Nanobody design against a Bradyrhizobium MarR family regulator

The target was a MarR family winged helix-turn-helix transcriptional regulator from Bradyrhizobium.

Target sequence: MRVVHDCIPPDPVANGLSEIAITRKKMSEFKPTLTEEEKAYARALMLALEPFRAIRPTMPLQYVYTFLMVATNEGKGVVGYAKDAGVSPTVMTRHLLDIGDRNREREQGFGLVTQERDVQDLRRHHARITPRGKALMHKIITALKTTPTARS

Starting nanobody, numbered sequentially rather than by an antibody scheme: EVQLVESGGGLVQPGGSLRLSCAASGFTNGLGIMAWFRQAPGKEREGVSGIDSILDPTYYADSVKGRFTISSDNAKNTVYLQMNSLRPEDTAVYYCARIKNQGDYSLDPSDVEYWGKGTLVTVSS

Backbone model:
């Protein structure tokens, strides 16, 4: 239980303050060190995220999440994904372009998703992953499958 | 300011091998998706092989599968095409190309952002 750490000295505050003393002792004994099993799960997540960092080392989390939303539930339009993500359609439009189809000399998208015209309303578009997006998913899945997180 | 410079072309006998190199400069985020195309006299430019240097997939035209191998060295910003078991029909000018991220891993010239100048490969006795 006690690790090689500083103990908070006892506080002799009397009269109904034993809860404070208990809280103080719990905080001094609370060690934030992860167990080896907990570290294994954290490493698995780090390795699964590395393909995104290979594209852009400072990859925003919202781009990672938006890609995975498209990958796991293709065929929605911007409004649908915006609702799911809790952001405005304007913000989601930018995210989908940045991870996908943006085609400007200095602001190319990542090519991970694409938007296709809606058959019934050509002004609307629906998102799906690209072959590059699938390649990214394969690297993520490989990392998850090959990183031990529990013994069988 | 982007430049793609091919090298390694030359004359080789049928059954021989050559290794082409493409040195890339002017890119700020590495090689990305790179490809080789070729154009024989009197024919249209056709795709040969491509590589996503970031995510690792490689792809090949059917006519070269098993004989050609594409690779990259990201530290040198260089793409290679190892050509083995060469045939007279492989005679062409070979072009290095940078492909749009959105190019679907296709060998379609319309997806090319930048072309190299080309290097001649001649396969003849």
């Amino acid at each position: 239980m006690r690790v090689v750490h500083d103990c908070i000295p006892p506080d002799p505050v009397a009269n109904g303050l034993s809860e404070i003393a208990i809280t103080r002792k719990k905080m001094s004994e609370f060690k934030p060190t992860l167990t080896e099993e907990e570290k294994a799960y954290a490493r698995a997540l780090m390795l699964a995220l590395e393909p995104f960092r290979a594209i852009r080392p400072t990859m925003p989390l919202q781009y990672v999440y938006t890609f995975l939303m498209v990958a796991t539930n293709e065929g929605k339009g911007v409004v649908g994904y915006a609702k799911d993500a809790g952001v405005s359609p304007t913000v989601m439009t930018r995210h989908l372009l940045d991870i996908g189809d943006r085609n400007r000399e200095r602001e190319q998208g990542f090519g991970l998703v694409t938007q296709e015209r809606d058959v019934q309303d050509l002004r609307r578009h629906h998102a799906r992953i690209t072959p590059r997006g699938k390649a990214l998913m394969h690297k993520i899945i490989t990392a998850l499958k090959t990183t031990p997180t529990a013994r069988s | 300011e982007v430049q793609l410079v091919e090298s390694g072309g030359g004359l080789v006998q049928p059954g021989g091998s050559l290794r082409l190199s493409c040195a890339a400069s002017g890119f700020t985020n590495g090689l990305g998706i790179m490809a080789w195309f070729r154009q024989a006299p009197g024919k249209e430019r056709e795709g040969v092989s491509g590589i996503d240097s970031i995510l690792d997939p490689t792809y090949y035209a059917d006519s070269v599968k098993g004989r050609f191998t594409i690779s990259s060295d990201n530290a040198k910003n260089t793409v290679y095409l190892q050509m083995n078991s060469l045939r007279p029909e492989d005679t062409a000018v070979y072009y290095c190309a940078r492909i749009k991220n959105q190019g679907d891993y296709s060998l379609d010239p319309s997806d090319v952002e930048y072309w190299g100048k080309g290097t001649l490969v001649t396969v003849s006795s």

No affinity measurements lie behind what follows; the structures and binding outcomes are all computed predictions.

Round 1. With p.Asp52Asn/p.Ile54Leu, predicted binding deteriorated sharply relative to the reference (the best design so far, here the starting one). In the binder's CDR2 loop, Asp52 had formed a salt bridge with target Arg132, and Ile54 had rested against target Ala54 and Ile55. The variant could not be placed reliably on the target and was dropped. Asparagine lacks aspartate's charge, so a lost salt bridge was a plausible cause, although leucine's different branching may also have mattered.

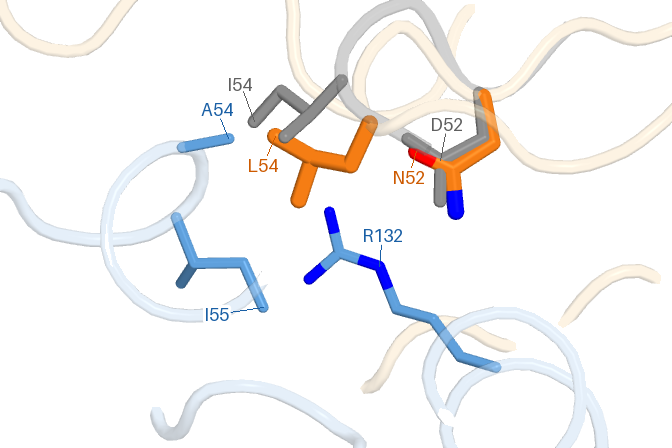
The p.Asp52Asn/p.Ile54Leu variant laid onto the reference pose, with old side chains gray, new ones orange, and target Ala54, Ile55 and Arg132 blue. These views use one predicted model apiece and draw its polar contacts as dashes; the text follows the consensus of the predictions, so the two can differ.

Round 2. On this prediction, p.Leu55Asp/p.Asn101Tyr made binding far weaker. Binder Leu55, in CDR2, had lain against target Arg132, Leu136 and Lys139. Binder Asn101, in CDR3, had hydrogen-bonded to the backbone of target Gly109 and touched the adjacent Phe110. No dependable complex emerged, and the reference stayed. Aspartate may have suited the hydrocarbon parts of the first site poorly despite the positive charges nearby, or tyrosine may have crowded the second.

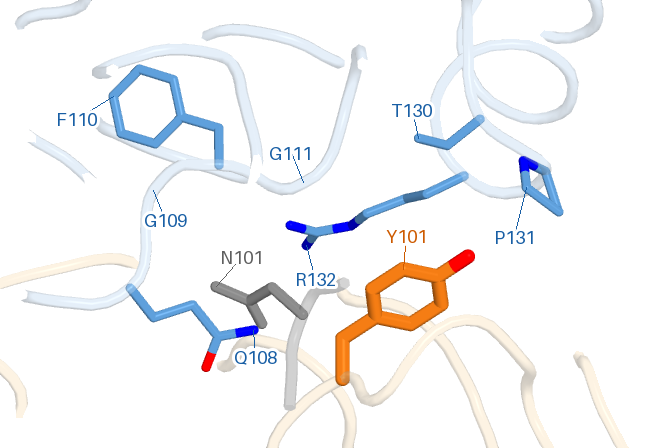
The p.Asn101Tyr swap beside target Gln108, Gly109, Phe110 and Arg132.

Round 3. The p.Tyr105Gln swap seemed to hurt modelled binding badly and was rejected. Binder Tyr105, in CDR3, had covered Pro131, Arg132 and Ala135 on a target helix, whereas the variant had no trustworthy placement. Because this swap came alone, the loss belonged to this position. Glutamine can hydrogen-bond, but it probably could not replace a broad, flat ring lying against the helix.

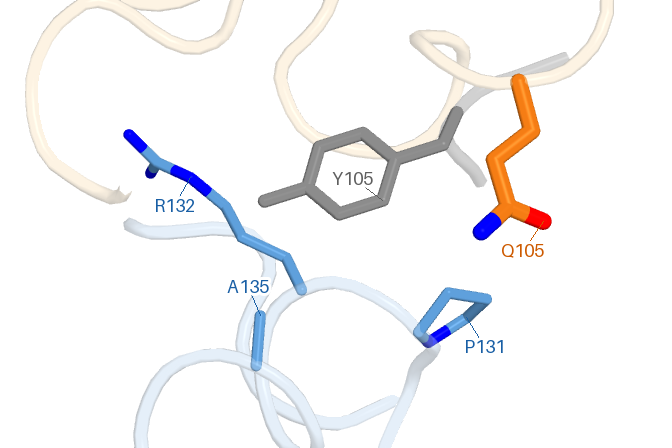
The p.Tyr105Gln swap with target Pro131, Arg132 and Ala135.

Round 4. The swaps p.Asp52Glu/p.Asp104Pro were predicted to make the nanobody bind far worse. Binder Asp52 had paired with target Arg132, and binder Asp104, in CDR3, had leaned on target Pro131. The variant's binding mode was uncertain, and it was discarded. Glutamate kept the charge but added a methylene, which may have misaligned the salt bridge. Proline, which restricts the backbone, could equally have distorted CDR3.

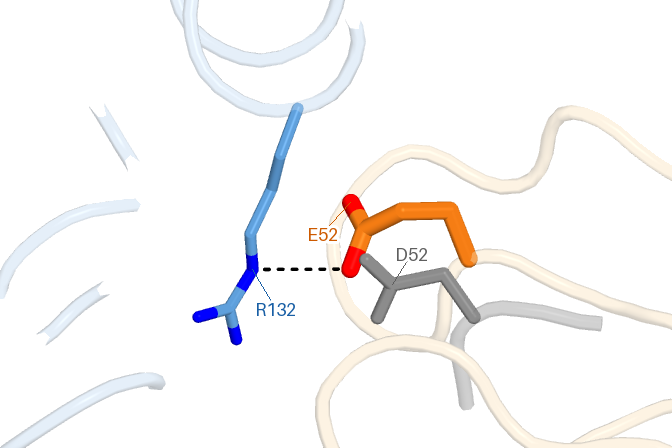
The p.Asp52Glu swap next to target Arg132.

Round 5. The computed outcome of p.Tyr105Gly/p.Glu113His was a severely destabilized complex, so neither swap was kept. Glycine removed the binder ring that had covered target Pro131, Arg132 and Ala135, while binder Glu113, in CDR3, had only grazed target Gln108. New contacts could not be assigned, but round 3 made the missing tyrosine the likelier cause.

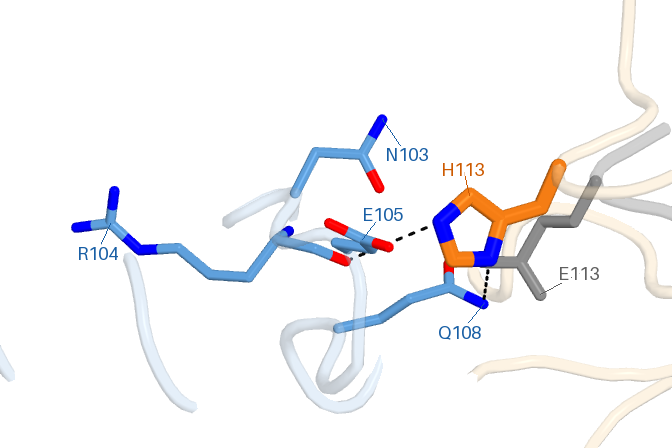
The p.Glu113His swap near target Asn103, Arg104, Glu105 and Gln108.

Round 6. Carrying p.Pro57Leu/p.Tyr105Asp, the binder was expected to attach much less firmly. Its Pro57, in CDR2, and its Tyr105 had both met target Ala135. The variant found no convincing position and was set aside. A short, charged side chain was presumably another poor substitute for the ring, which left the effect of leucine unknown.

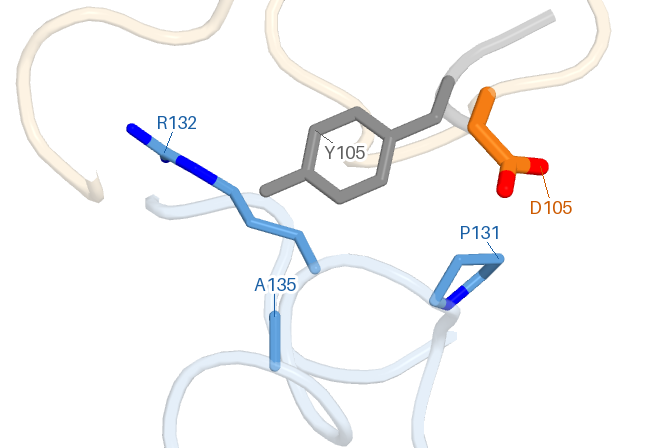
The p.Tyr105Asp swap facing target Pro131, Arg132 and Ala135.

Round 7. With p.Ile54Arg/p.Leu55Val, predicted binding fell far below that of the reference, which was retained. The two original binder residues had covered a largely nonpolar patch made of target Ala54, Ile55 and Leu136, together with Arg132 and Lys139. The model gave no reliable arrangement for the variant. Arginine may have brought an unpaired charge to this patch, and the shorter valine may have lacked leucine's reach.

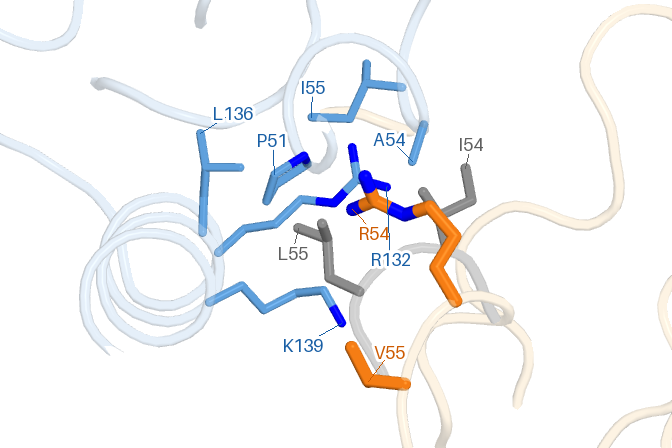
The p.Ile54Arg/p.Leu55Val variant laid onto the reference pose, with target Ala54, Ile55, Arg132, Leu136 and Lys139.

Round 8. On this prediction, p.Gln102Tyr/p.Glu113Tyr made binding stronger, and the variant became the reference. In CDR3, binder Gln102 had hydrogen-bonded to the backbone of target Arg102; the new tyrosine lay against target Asp101 instead. Binder Tyr113 only brushed target Glu105 and Gln108. Nearby, binder Gly103 gained a backbone-to-backbone hydrogen bond with target Arg132, while binder Asp104 eased away from target Pro131. CDR3 seemed to have settled more favorably, although neither swap could be credited alone.

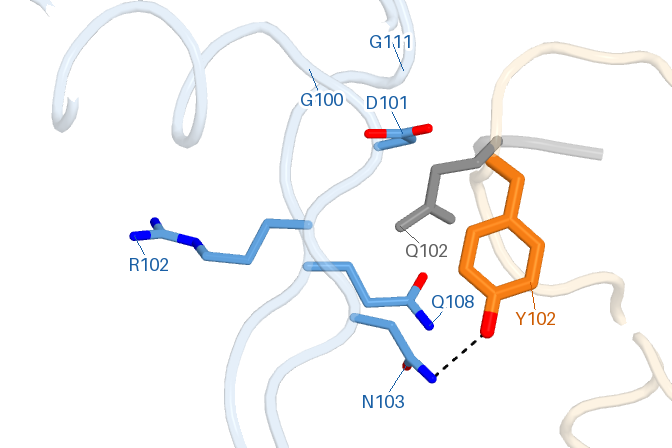
The p.Gln102Tyr swap among target Asp101, Arg102 and Gln108.

Round 9. The p.Asp52Glu/p.Asp104Glu pair seemed to hurt computed binding greatly and was not adopted. Binder Asp52 had still been paired with target Arg132, whereas binder Asp104 had scarcely reached target Pro131. Both charges were preserved, yet no credible complex resulted. Together with round 4, this suggested that the salt bridge depended on side-chain length as well as charge.

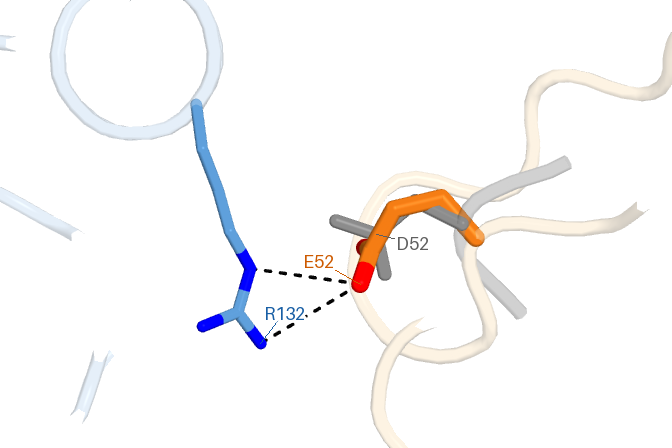
The p.Asp52Glu swap and target Arg132.

Round 10. The single swap p.Asn101Thr was predicted to make the nanobody bind far worse, so asparagine stayed. Binder Asn101 had made a backbone hydrogen bond to target Gln108 and had also bonded to the backbone of target Gly109. With threonine, the binder could not be positioned with confidence. Threonine branches close to the backbone and holds its polar group nearer in, so it may have disturbed either the bonding or the shape of CDR3.

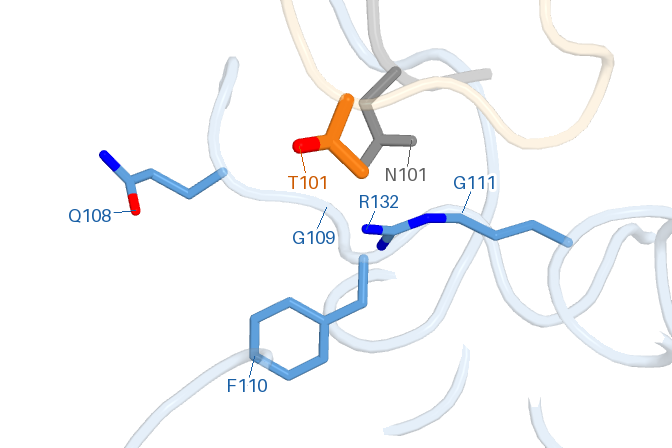
The p.Asn101Thr swap alongside target Gln108, Gly109 and Phe110.

Round 11. The modelled outcome of p.Asp52Glu/p.Ile54Trp was a much less stable complex, and the reference stood. The swaps altered the binder's salt bridge partner for target Arg132 and its contact with target Ala54 and Ile55, leaving no clear binding mode. Tryptophan may have been too bulky, but glutamate at position 52 had already accompanied two large losses and might have sufficed here.

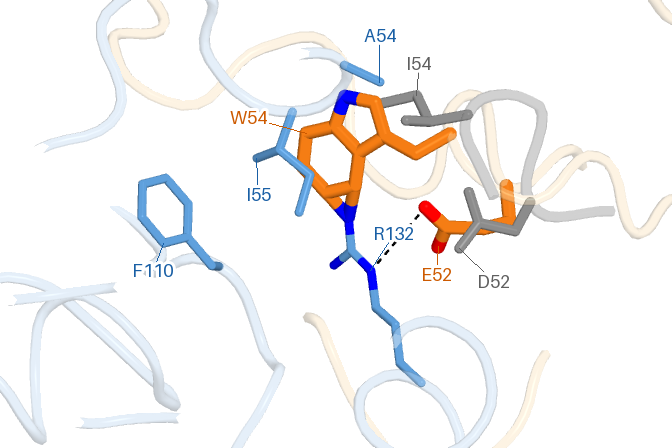
The p.Asp52Glu/p.Ile54Trp swaps with target Ala54, Ile55, Phe110 and Arg132.

Round 12. Carrying p.Pro57Tyr/p.Tyr113Thr, the binder was expected to attach more firmly, and it became the reference. Its Tyr57 sat against target Ala135, as proline had, while its Thr113 made no lasting contact. Backbone hydrogen bonds appeared from binder Leu55 to target Lys139 and from binder Lys100 to target Gln108, and binder Tyr102 moved from target Asp101 to Gln108. Binder Asp56 lost its salt bridge with target Lys139, and binder Asn101 lost its bond to target Gly109, so neither link appeared indispensable. Replacing proline may have let CDR2 adjust, but the two swaps were not separated.

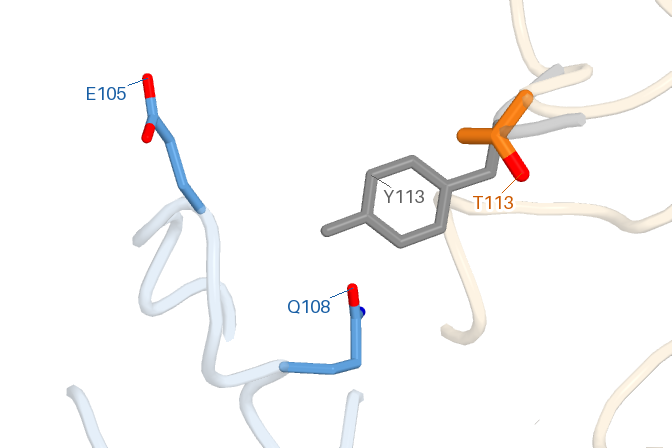
The p.Tyr113Thr swap near target Glu105 and Gln108.

Round 13. With p.Asp52Trp/p.Tyr105Trp, predicted binding deteriorated steeply, and the variant was dropped. Both original binder residues had engaged target Arg132, one by charge and the other by close packing, and no secure fit replaced those contacts. Tryptophan at position 52 removed the charge and added bulk, which could explain the loss. Whether position 105 tolerated a larger ring therefore remained open.

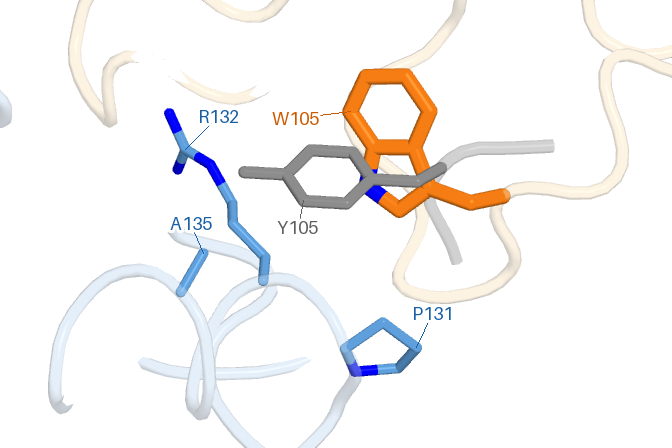
The p.Tyr105Trp swap laid onto the reference pose, with target Pro131, Arg132 and Ala135.

Round 14. On this prediction, p.Gly32Gln made binding stronger, and the swap joined the reference. Neither glycine nor glutamine at this CDR1 position made a persistent contact with the target. The gain belonged to this lone swap, but the contacts did not explain it.

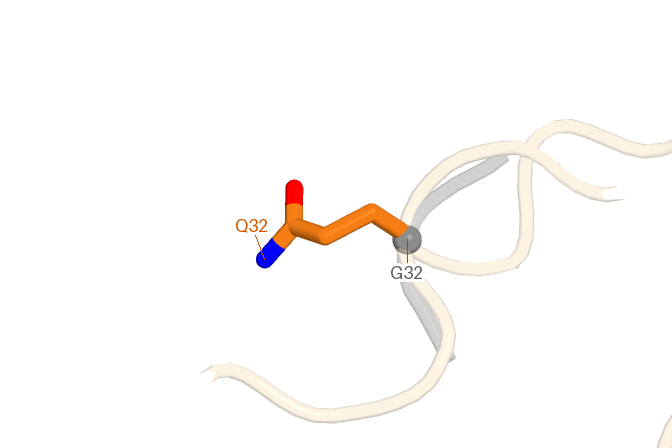
The p.Gly32Gln swap, with no target residue close enough to be drawn.

Round 15. The p.Tyr102Phe/p.Gly103Leu change seemed to hurt modelled binding severely and was rejected. Binder Phe102 kept the tyrosine's contacts with target Gln108 and Arg132. Binder Leu103 pressed against target Asp101 and Gly111, but the backbone hydrogen bond that glycine had made with target Arg132 was gone. Glycine's small size and flexibility probably allowed that close approach, although the missing tyrosine hydroxyl may also have counted.

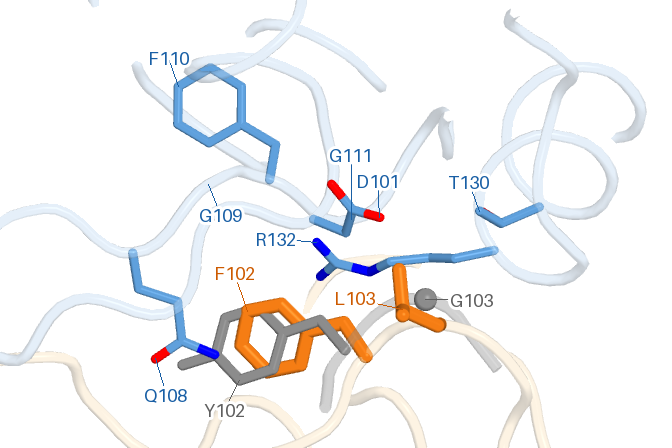
The p.Tyr102Phe/p.Gly103Leu swaps among target Asp101, Gln108, Gly111 and Arg132.

Round 16. The swaps p.Leu55Arg/p.Asn101Gln were predicted to make the nanobody bind far worse, and the reference was kept. Binder Leu55 had nestled among target Ile55, Arg132, Leu136 and Lys139, while binder Asn101 no longer had a stable contact. The variant could not be placed reliably. Arginine beside two positive target residues was the likelier problem, though glutamine might have altered CDR3.

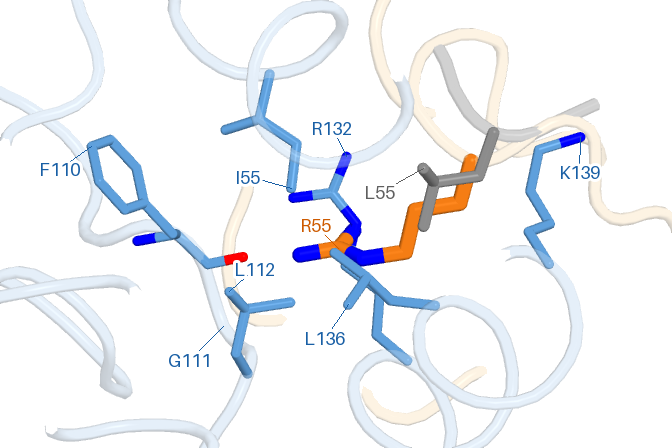
The p.Leu55Arg swap laid onto the reference pose, with target Ile55, Arg132, Leu136 and Lys139.

The best design overall came from round 14 and carried p.Gly32Gln/p.Pro57Tyr/p.Gln102Tyr/p.Glu113Thr relative to the start. It was predicted to bind far better than the starting nanobody, with moderate confidence in the modelled interface.

Final sequence: EVQLVESGGGLVQPGGSLRLSCAASGFTNGLQIMAWFRQAPGKEREGVSGIDSILDYTYYADSVKGRFTISSDNAKNTVYLQMNSLRPEDTAVYYCARIKNYGDYSLDPSDVTYWGKGTLVTVSS

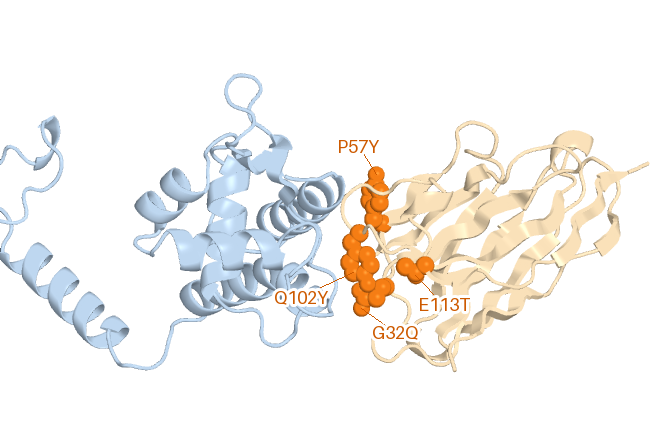
The whole final complex, with the target pale blue, the binder pale orange and the side chains that differ from the start as orange spheres.

The predictions favored a binder built around target Arg132. Binder Asp52 supplied a short acidic partner, Gly103 allowed a backbone hydrogen bond, and Tyr105 laid a ring across target Pro131, Arg132 and Ala135. Medium-sized aliphatic side chains at binder positions 54 and 55 covered the patch around target Ala54, Ile55 and Leu136. Tyrosines at binder positions 57 and 102 met target Ala135 and Gln108 respectively, and binder Lys100 added a backbone hydrogen bond to the latter. Single swaps supported only binder Tyr105, Asn101 and Gln32, the last two without steady contacts in the final model; the other preferences were inferred from paired swaps and contacts.

The predictions disfavored variants that neutralized or lengthened binder Asp52, put charge at positions 54 or 55, replaced Asn101, gave position 103 a bulky side chain, or removed the ring at 105. They favored keeping that core intact while varying the positions around it.